Side-chain changes in a minibinder for an Rrf2 family regulator

The target is an Rrf2 family transcriptional regulator from Enterobacteriaceae. Its site combines strands, helices and loops, offering both side chains and exposed backbone to a 79-residue minibinder.

Target sequence: MRISTRCQYAIQVSLLLTRAEGAVTTAEMHQKLGISVSYLEQLLAVLRQKEIVASIRGPGGGYLLARHPDSISAGEIIQAFQNESQKSSDTKADELSLMWQQFCRETWQYLSRRTLGQMTSQGSVVRMPG

Starting binder sequence: SDDGLTEEQRRRERRIGRDKEYVLRRRLAKAKQVASSGGEFAAAKEEILRESVLSIPDSMSPRARRRLERRFREAVEAQ

Folding the sequences together gives this model.
Amino acid sequence: MRISTRCQYAIQVSLLLTRAEGAVTTAEMHQKLGISVSYLEQLLAVLRQKEIVASIRGPGGGYLLARHPDSISAGEIIQAFQNESQKSSDTKADELSLMWQQFCRETWQYLSRRTLGQMTSQGSVVRMPG
Amino acid sequence: SDDGLTEEQRRRERRIGRDKEYVLRRRLAKAKQVASSGGEFAAAKEEILRESVLSIPDSMSPRARRRLERRFREAVEAQ
């Protein structure tokens, strides 16, 4: 279980879109996040393919979330970028590998419960359970 | 009321409706921000409404579709 730098930036972009009142251009994202426009376009292509964001063309165009923030989780975003860097190495199956897989599944279930709406409604601070 | 739809289908329809209305409202907000005239904004509102209605899946029940279309029209008219 690892959250790549690409994935961390994708989450930041998604949180920015969650807080914005309308569509946001890549120039605006660059201004707020410091991520190059070229790199932002790569991230947005993945997010668009996974139906996490949508692009609007024409005057006033830009990017917005494709679904309500309560319908999008951090887990979805992590999964969208995790498969790019780690494809098909399931040929080794021993006890430690299986224990690791179980841990990852449980961690994944936890992350899948955190929505963008939840993350932004608490001032962008993750609250510890309990 | 039970119209033969499963609880899962009703939940899915509510989620779809919420998602589509969210997108429509964000498009309206951006269009209002960038429109340079009332005529330009009025044209944008009509386009946003048309596209939002076309985006409703064919699998949505007729009652839920009519309700969602009404919500779209109300949201556009409030602008």
């Amino acid at each position: 279980m690892r959250i790549s730098t690409r994935c961390q930036y994708a989450i930041q972009v998604s949180l920015l879109l969650t807080r914005a009142e309308g569509a946001v251009t890549t120039a605006e994202m660059h201004q707020k996040l410091g991520i190059s426009v070229s790199y932002l376009e790569q991230l947005l292509a993945v997010l668009r393919q996974k139906e996490i964001v949508a692009s609007i063309r024409g005057p006033g165009g830009g990017y917005l979330l494709a679904r309500h923030p309560d319908s999008i989780s951090a887990g979805e975003i992590i999964q969208a970028f995790q498969n790019e860097s780690q494809k098909s190495s399931d040929t080794k199956a021993d006890e430690l590998s299986l224990m690791w897989q179980q841990f990852c599944r449980e961690t994944w279930q936890y992350l899948s419960r955190r929505t963008l709406g939840q993350m932004t409604s608490q001032g962008s601070v993750v609250r510890m359970p309990g | 009321s039970d119209d033969g739809l499963t609880e899962e289908q009703r939940r899915r329809e509510r989620r779809i409706g919420r998602d589509k209305e969210y997108v429509l409202r964000r498009r309206l907000a951006k269009a209002k921000q960038v429109a340079s005239s009332g005529g330009e904004f009025a044209a944008a509102k009509e386009e946003i409404l048309r596209e939002s209605v076309l985006s409703i899946p064919d699998s949505m029940s007729p009652r839920a579709r009519r309700r969602l279309e009404r919500r779209f029209r109300e949201a556009v008219e409030a602008q």

The binder's first helix lies against target residues 18–23 and 56–71. All structures and binding effects described here come from computation rather than measurement.

Trial 1. Binder Arg26 hydrogen-bonds to the backbone of target Thr18 and Ala20 and rests against Glu21 and Gly22. What does R26T do?

Result: Predicted affinity rises, and the change is kept. Thr26 sits against target Gly22 and Leu64. A short, branched side chain probably fits this spot well enough to outweigh the lost hydrogen bonds.

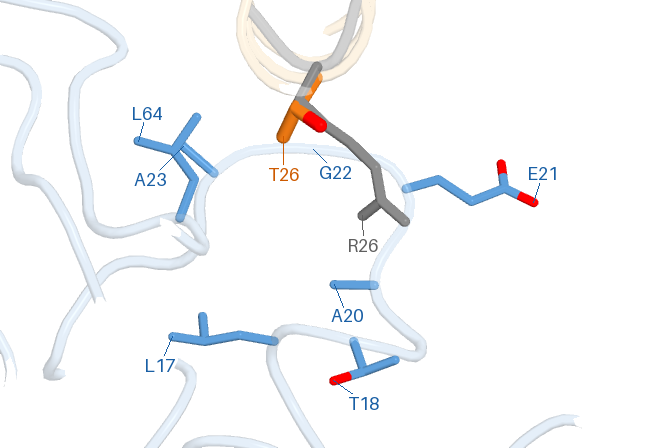
R26T, with the old side chain gray, the new one orange, and target residues including Gly22 and Leu64 blue. Dashes in these pictures mark polar contacts in a single prediction; only those that persist from model to model count as bonds in the text.

Trial 2. Binder Asp19 contacts target Arg67 and hydrogen-bonds to Ser71 and the His68 backbone. Binder Lys30 touches target Ala23 and Gly60, bonds to the Ala23 backbone and forms a salt bridge with Glu28. How does D19N + K30R fare?

Result: The variant is far less likely to bind, by the model, and cannot be placed reliably. Losing the charge at 19 or enlarging the group at 30 could be responsible.

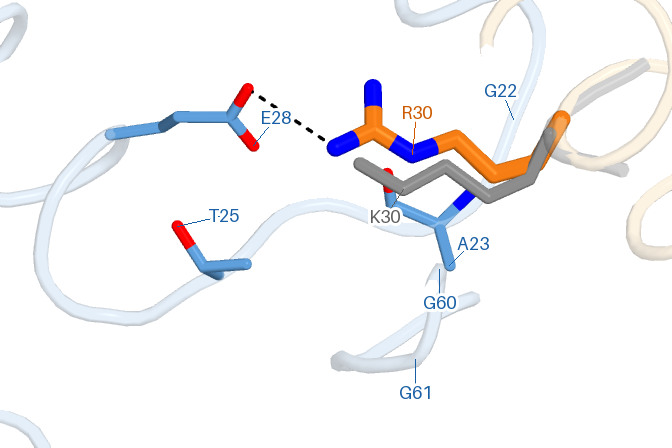
K30R near target Ala23, Glu28 and Gly60.

Trial 3. Binder Asp19 bonds to target His68 and Ser71, while binder Val23 rests on target Ala66. What follows from D19Y + V23Y?

Result: Predicted affinity falls steeply, and no dependable binding arrangement emerges. Two aromatic rings may be too bulky here.

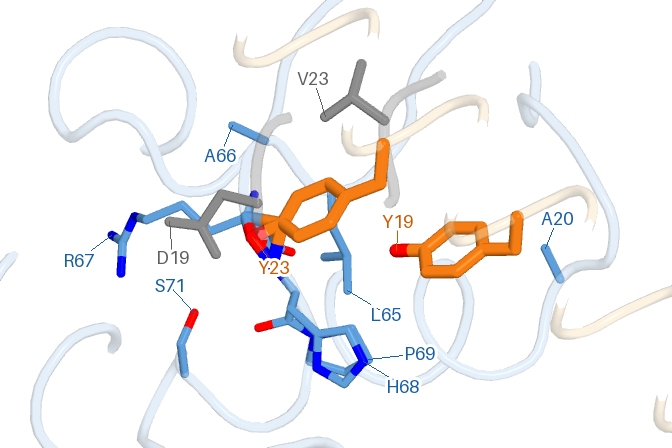
D19Y + V23Y near target Ala66, His68 and Ser71.

Trial 4. Binder Ala29 grazes target Glu21 and Gly22. What is the effect of A29D?

Result: The design is predicted to bind worse. Asp29 only brushes Gly22, although binder Gln33 gains a hydrogen bond to the Glu21 backbone. Repulsion between the new carboxylate and Glu21 is a plausible cause.

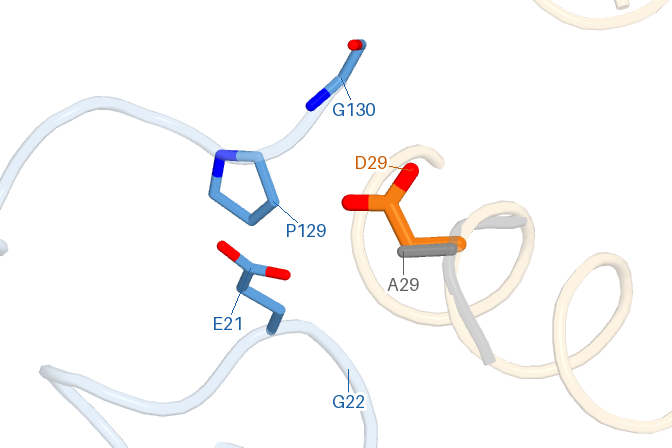
A29D near target Glu21 and Gly22.

Trial 5. Binder Arg15 just reaches target Ser71, and binder Thr26 meets target Gly22 and Leu64. How does R15S + T26R compare with the best design so far?

Result: Predicted affinity decreases. Ser15 stays marginal, while Arg26 bonds to the backbone of target Leu17 and Ala20 and leans on Glu21. Giving up the Leu64 contact may be the cost, consistent with trial 1, though R15S could contribute.

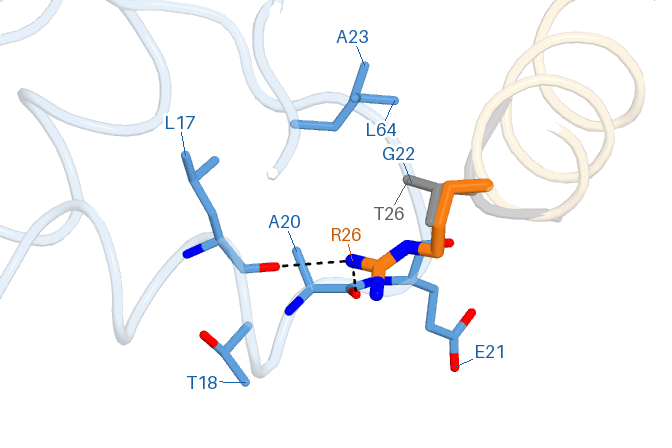
T26R near target Leu17, Ala20, Glu21 and Leu64.

Trial 6. Binder Arg27 lies against target Ile56, and binder Val34 against target Gly60. What happens with R27I + V34T?

Result: The modelled interface deteriorates sharply. Ile27 still meets Ile56, but Thr34 hardly reaches Gly60, and binder Lys30 loses its salt bridge with target Glu28. Either change may have loosened this end of the helix.

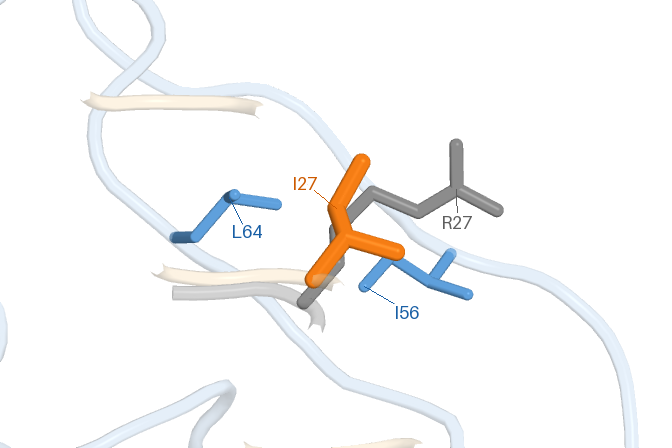
R27I near target Ile56 and Leu64.

Trial 7. Binder Val23 contacts target Ala66, and binder Lys30 engages target Ala23, Glu28 and Gly60. What does V23F + K30M do?

Result: Predicted affinity falls greatly, leaving the binder's placement uncertain. Phenylalanine may crowd Ala66, and methionine cannot donate lysine's hydrogen bond, but the effects cannot be separated.

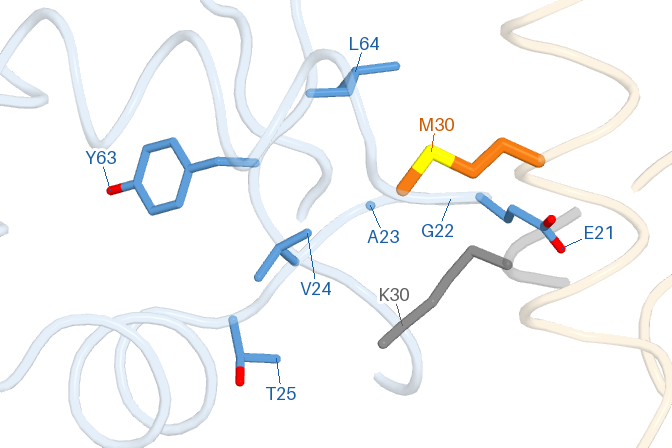
K30M, overlaid on the earlier design's pose, near target Gly22 and Ala23.

Trial 8. Binder Asp19 and Val23 lie along target Ala66, Arg67, His68 and Ser71. How does D19K + V23A fare?

Result: This variant is predicted to bind much worse, with no trustworthy pose. Lysine cannot accept hydrogen bonds as aspartate does and may repel Arg67, while alanine offers less packing surface.

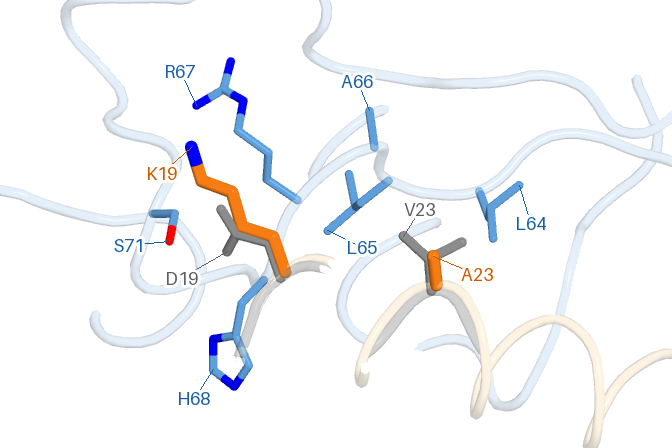
D19K + V23A, overlaid on the earlier design's pose, near target Ala66, Arg67 and Ser71.

Trial 9. Binder Arg15 skims target Ser71, and binder Val34 covers target Gly60. What comes of R15E + V34A?

Result: Predicted affinity decreases markedly. Glu15 makes no lasting contact, Ala34 meets target Pro59 instead, and binder Lys30 loses its bonds to target Ala23 and Glu28. Those indirect losses may explain part of the decline.

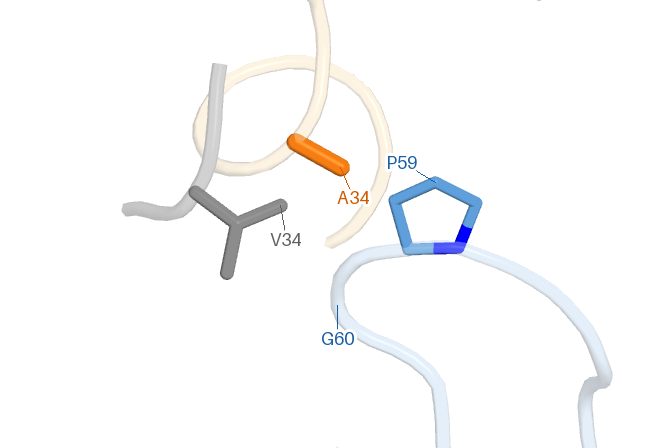
V34A near target Pro59 and Gly60.

Trial 10. Binder Lys30 bonds to the target's Ala23 backbone and Glu28, while binder Gln33 has no steady partner. What is the effect of K30Q + Q33K?

Result: The modelled interface improves, and both changes are carried forward. Gln30 hydrogen-bonds to the backbone of target Ala23 and Gly60 and nestles against Gly22, Ala23 and Ile56. Lys33 lightly touches target Glu21 and Ala23, and binder Arg27 leaves Ile56. An amide can both donate and accept hydrogen bonds, which may suit bridging two loops, though Lys33 could also help.

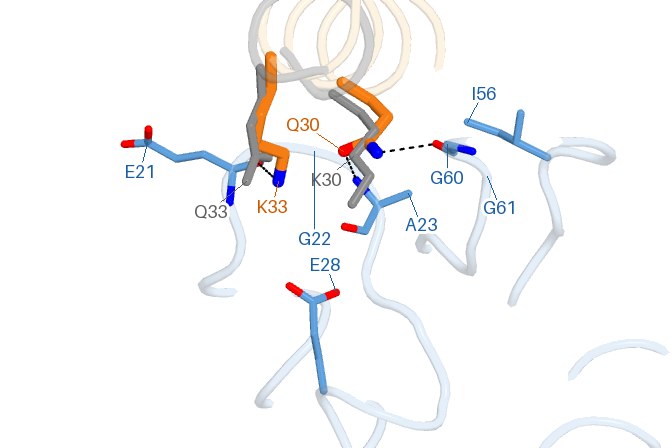
K30Q + Q33K near target Glu21, Ala23, Ile56 and Gly60.

Trial 11. Binder Tyr22 lies across target Leu65, Arg67, His68 and Pro69. What does Y22R do?

Result: By the model, the design is much less likely to bind, and its position is unresolved. Arginine probably cannot replace the ring's broad packing, and it would bring positive charge near Arg67.

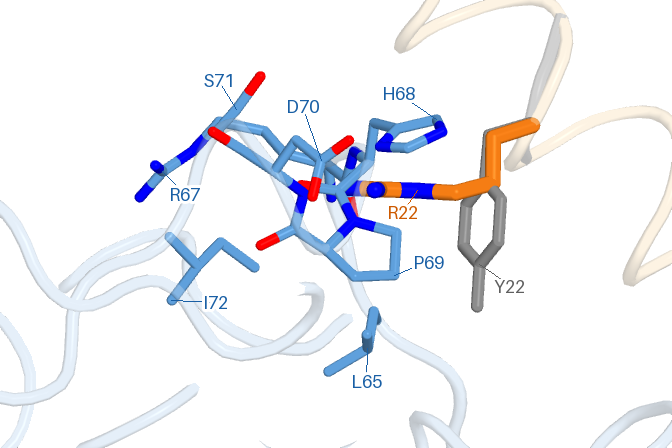
Y22R, overlaid on the earlier design's pose, near target Leu65, Arg67, His68 and Pro69.

Trial 12. Binder Arg18 leans on target His68, binder Asp19 bonds to that residue's backbone, and both bond to target Ser71. What happens with R18Y + D19L?

Result: Predicted affinity falls sharply, and the model settles on no reliable complex. The polar network is probably disrupted, since leucine's side chain cannot hydrogen-bond.

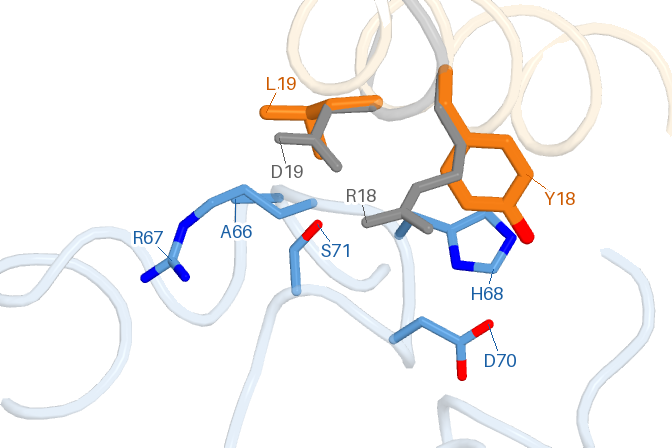
R18Y + D19L, overlaid on the earlier design's pose, near target His68 and Ser71.

Trial 13. Binder Glu77, in the third helix, has no steady contact with the target. How does E77A fare?

Result: Predicted affinity is essentially unchanged, and the change is not kept. Ala77 also finds no partner, presumably because it lies away from the interface.

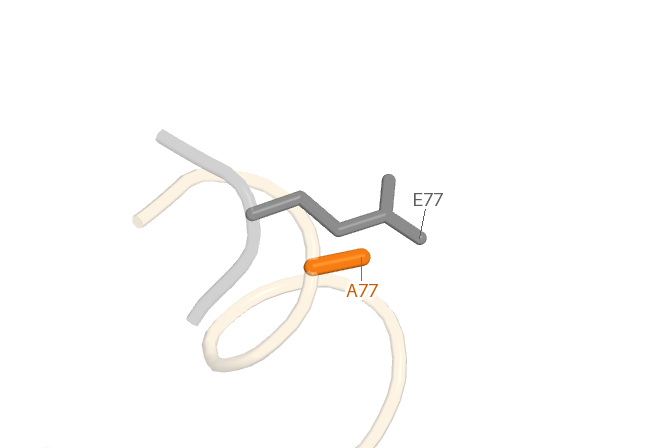
E77A, with no target residue close enough to draw.

Trial 14. Binder Arg18 engages target His68 and Ser71, and binder Val23 sits on target Ala66. What follows from R18K + V23Q?

Result: The modelled interface deteriorates greatly. Lys18 keeps the His68 contact but lacks the Ser71 bond, and Gln23 merely brushes target Ala54, Leu64 and Ala66. Both the missing bond and the looser packing may matter.

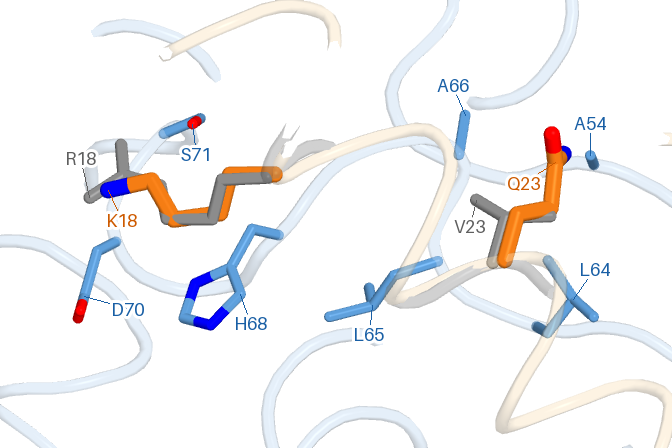
R18K + V23Q near target Ala66, His68 and Ser71.

Trial 15. Binder Arg18 and Asp19 both contact target His68 and Ser71. What does R18K + D19N do?

Result: Predicted affinity decreases. Asn19 retains aspartate's contacts, while Lys18 stays on His68 and trades the Ser71 bond for a salt bridge with target Asp70. That trade may be unfavorable, or neutral asparagine may interact more weakly beside target Arg67.

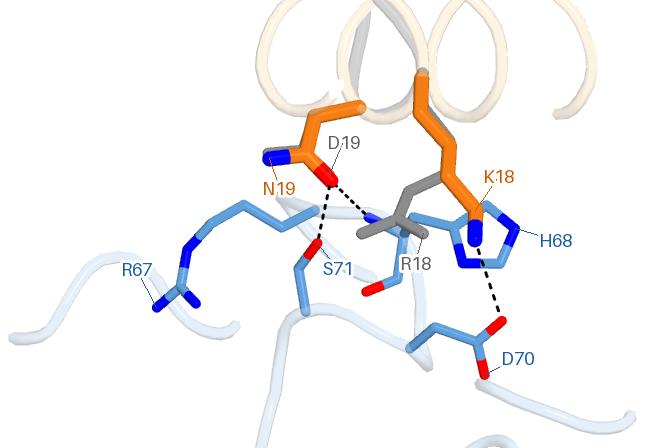
R18K + D19N near target Arg67, His68, Asp70 and Ser71.

Trial 16. Binder Ala29 scarcely reaches target Glu21 and Gly22, and binder Ala35, in a loop, has no steady partner. What is the effect of A29L + A35S?

Result: The design is predicted to bind better, and both changes are kept. Leu29 rests against Glu21, while Ser35 makes no lasting contact. Added packing by leucine is the likelier explanation, though it is not tested alone.

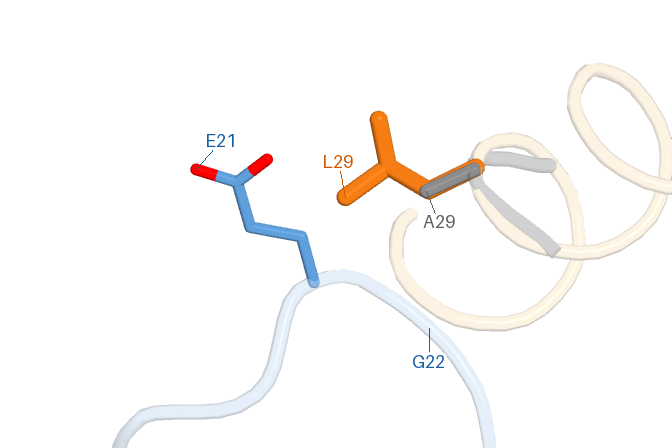
A29L near target Glu21 and Gly22.

The best design overall carries R26T + A29L + K30Q + Q33K + A35S. It is predicted to bind far better than the start, with a confidently modelled interface.

Final binder sequence: SDDGLTEEQRRRERRIGRDKEYVLRTRLLQAKKVSSSGGEFAAAKEEILRESVLSIPDSMSPRARRRLERRFREAVEAQ

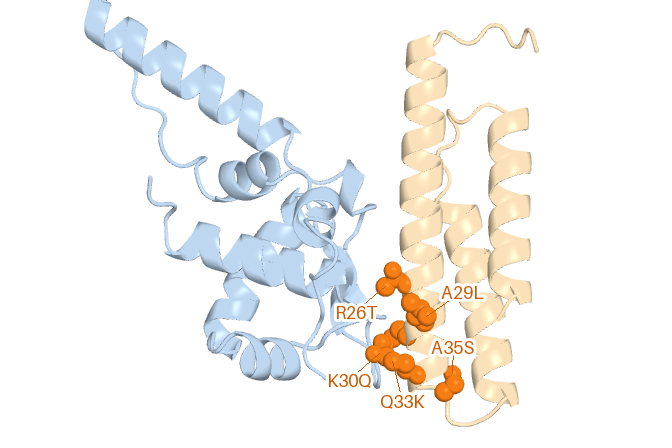
The final complex, with the target pale blue, the binder pale orange and side chains that differ from the start as orange spheres.

The predictions favor one helix face combining hydrogen bonds with close packing. Against target residues 65–71, they favor binder Arg18 and Asp19 for bonding to Ser71, aromatic Tyr22 for broad contact, and compact, nonpolar Val23 on Ala66. Farther along, they favor short Thr26 against target Gly22 and Leu64, Leu29 against Glu21, Gln30 bridging the Ala23 and Gly60 backbones, Lys33 bonding to the Glu21 backbone, and Val34 over Gly60.

They disfavor arginine at binder positions 22 and 26 and aspartate at 29. Less certainly, because the evidence comes from paired changes, they also argue against replacing Arg18 or Asp19, putting aromatic, polar or smaller residues at 23, and making position 34 smaller or more polar.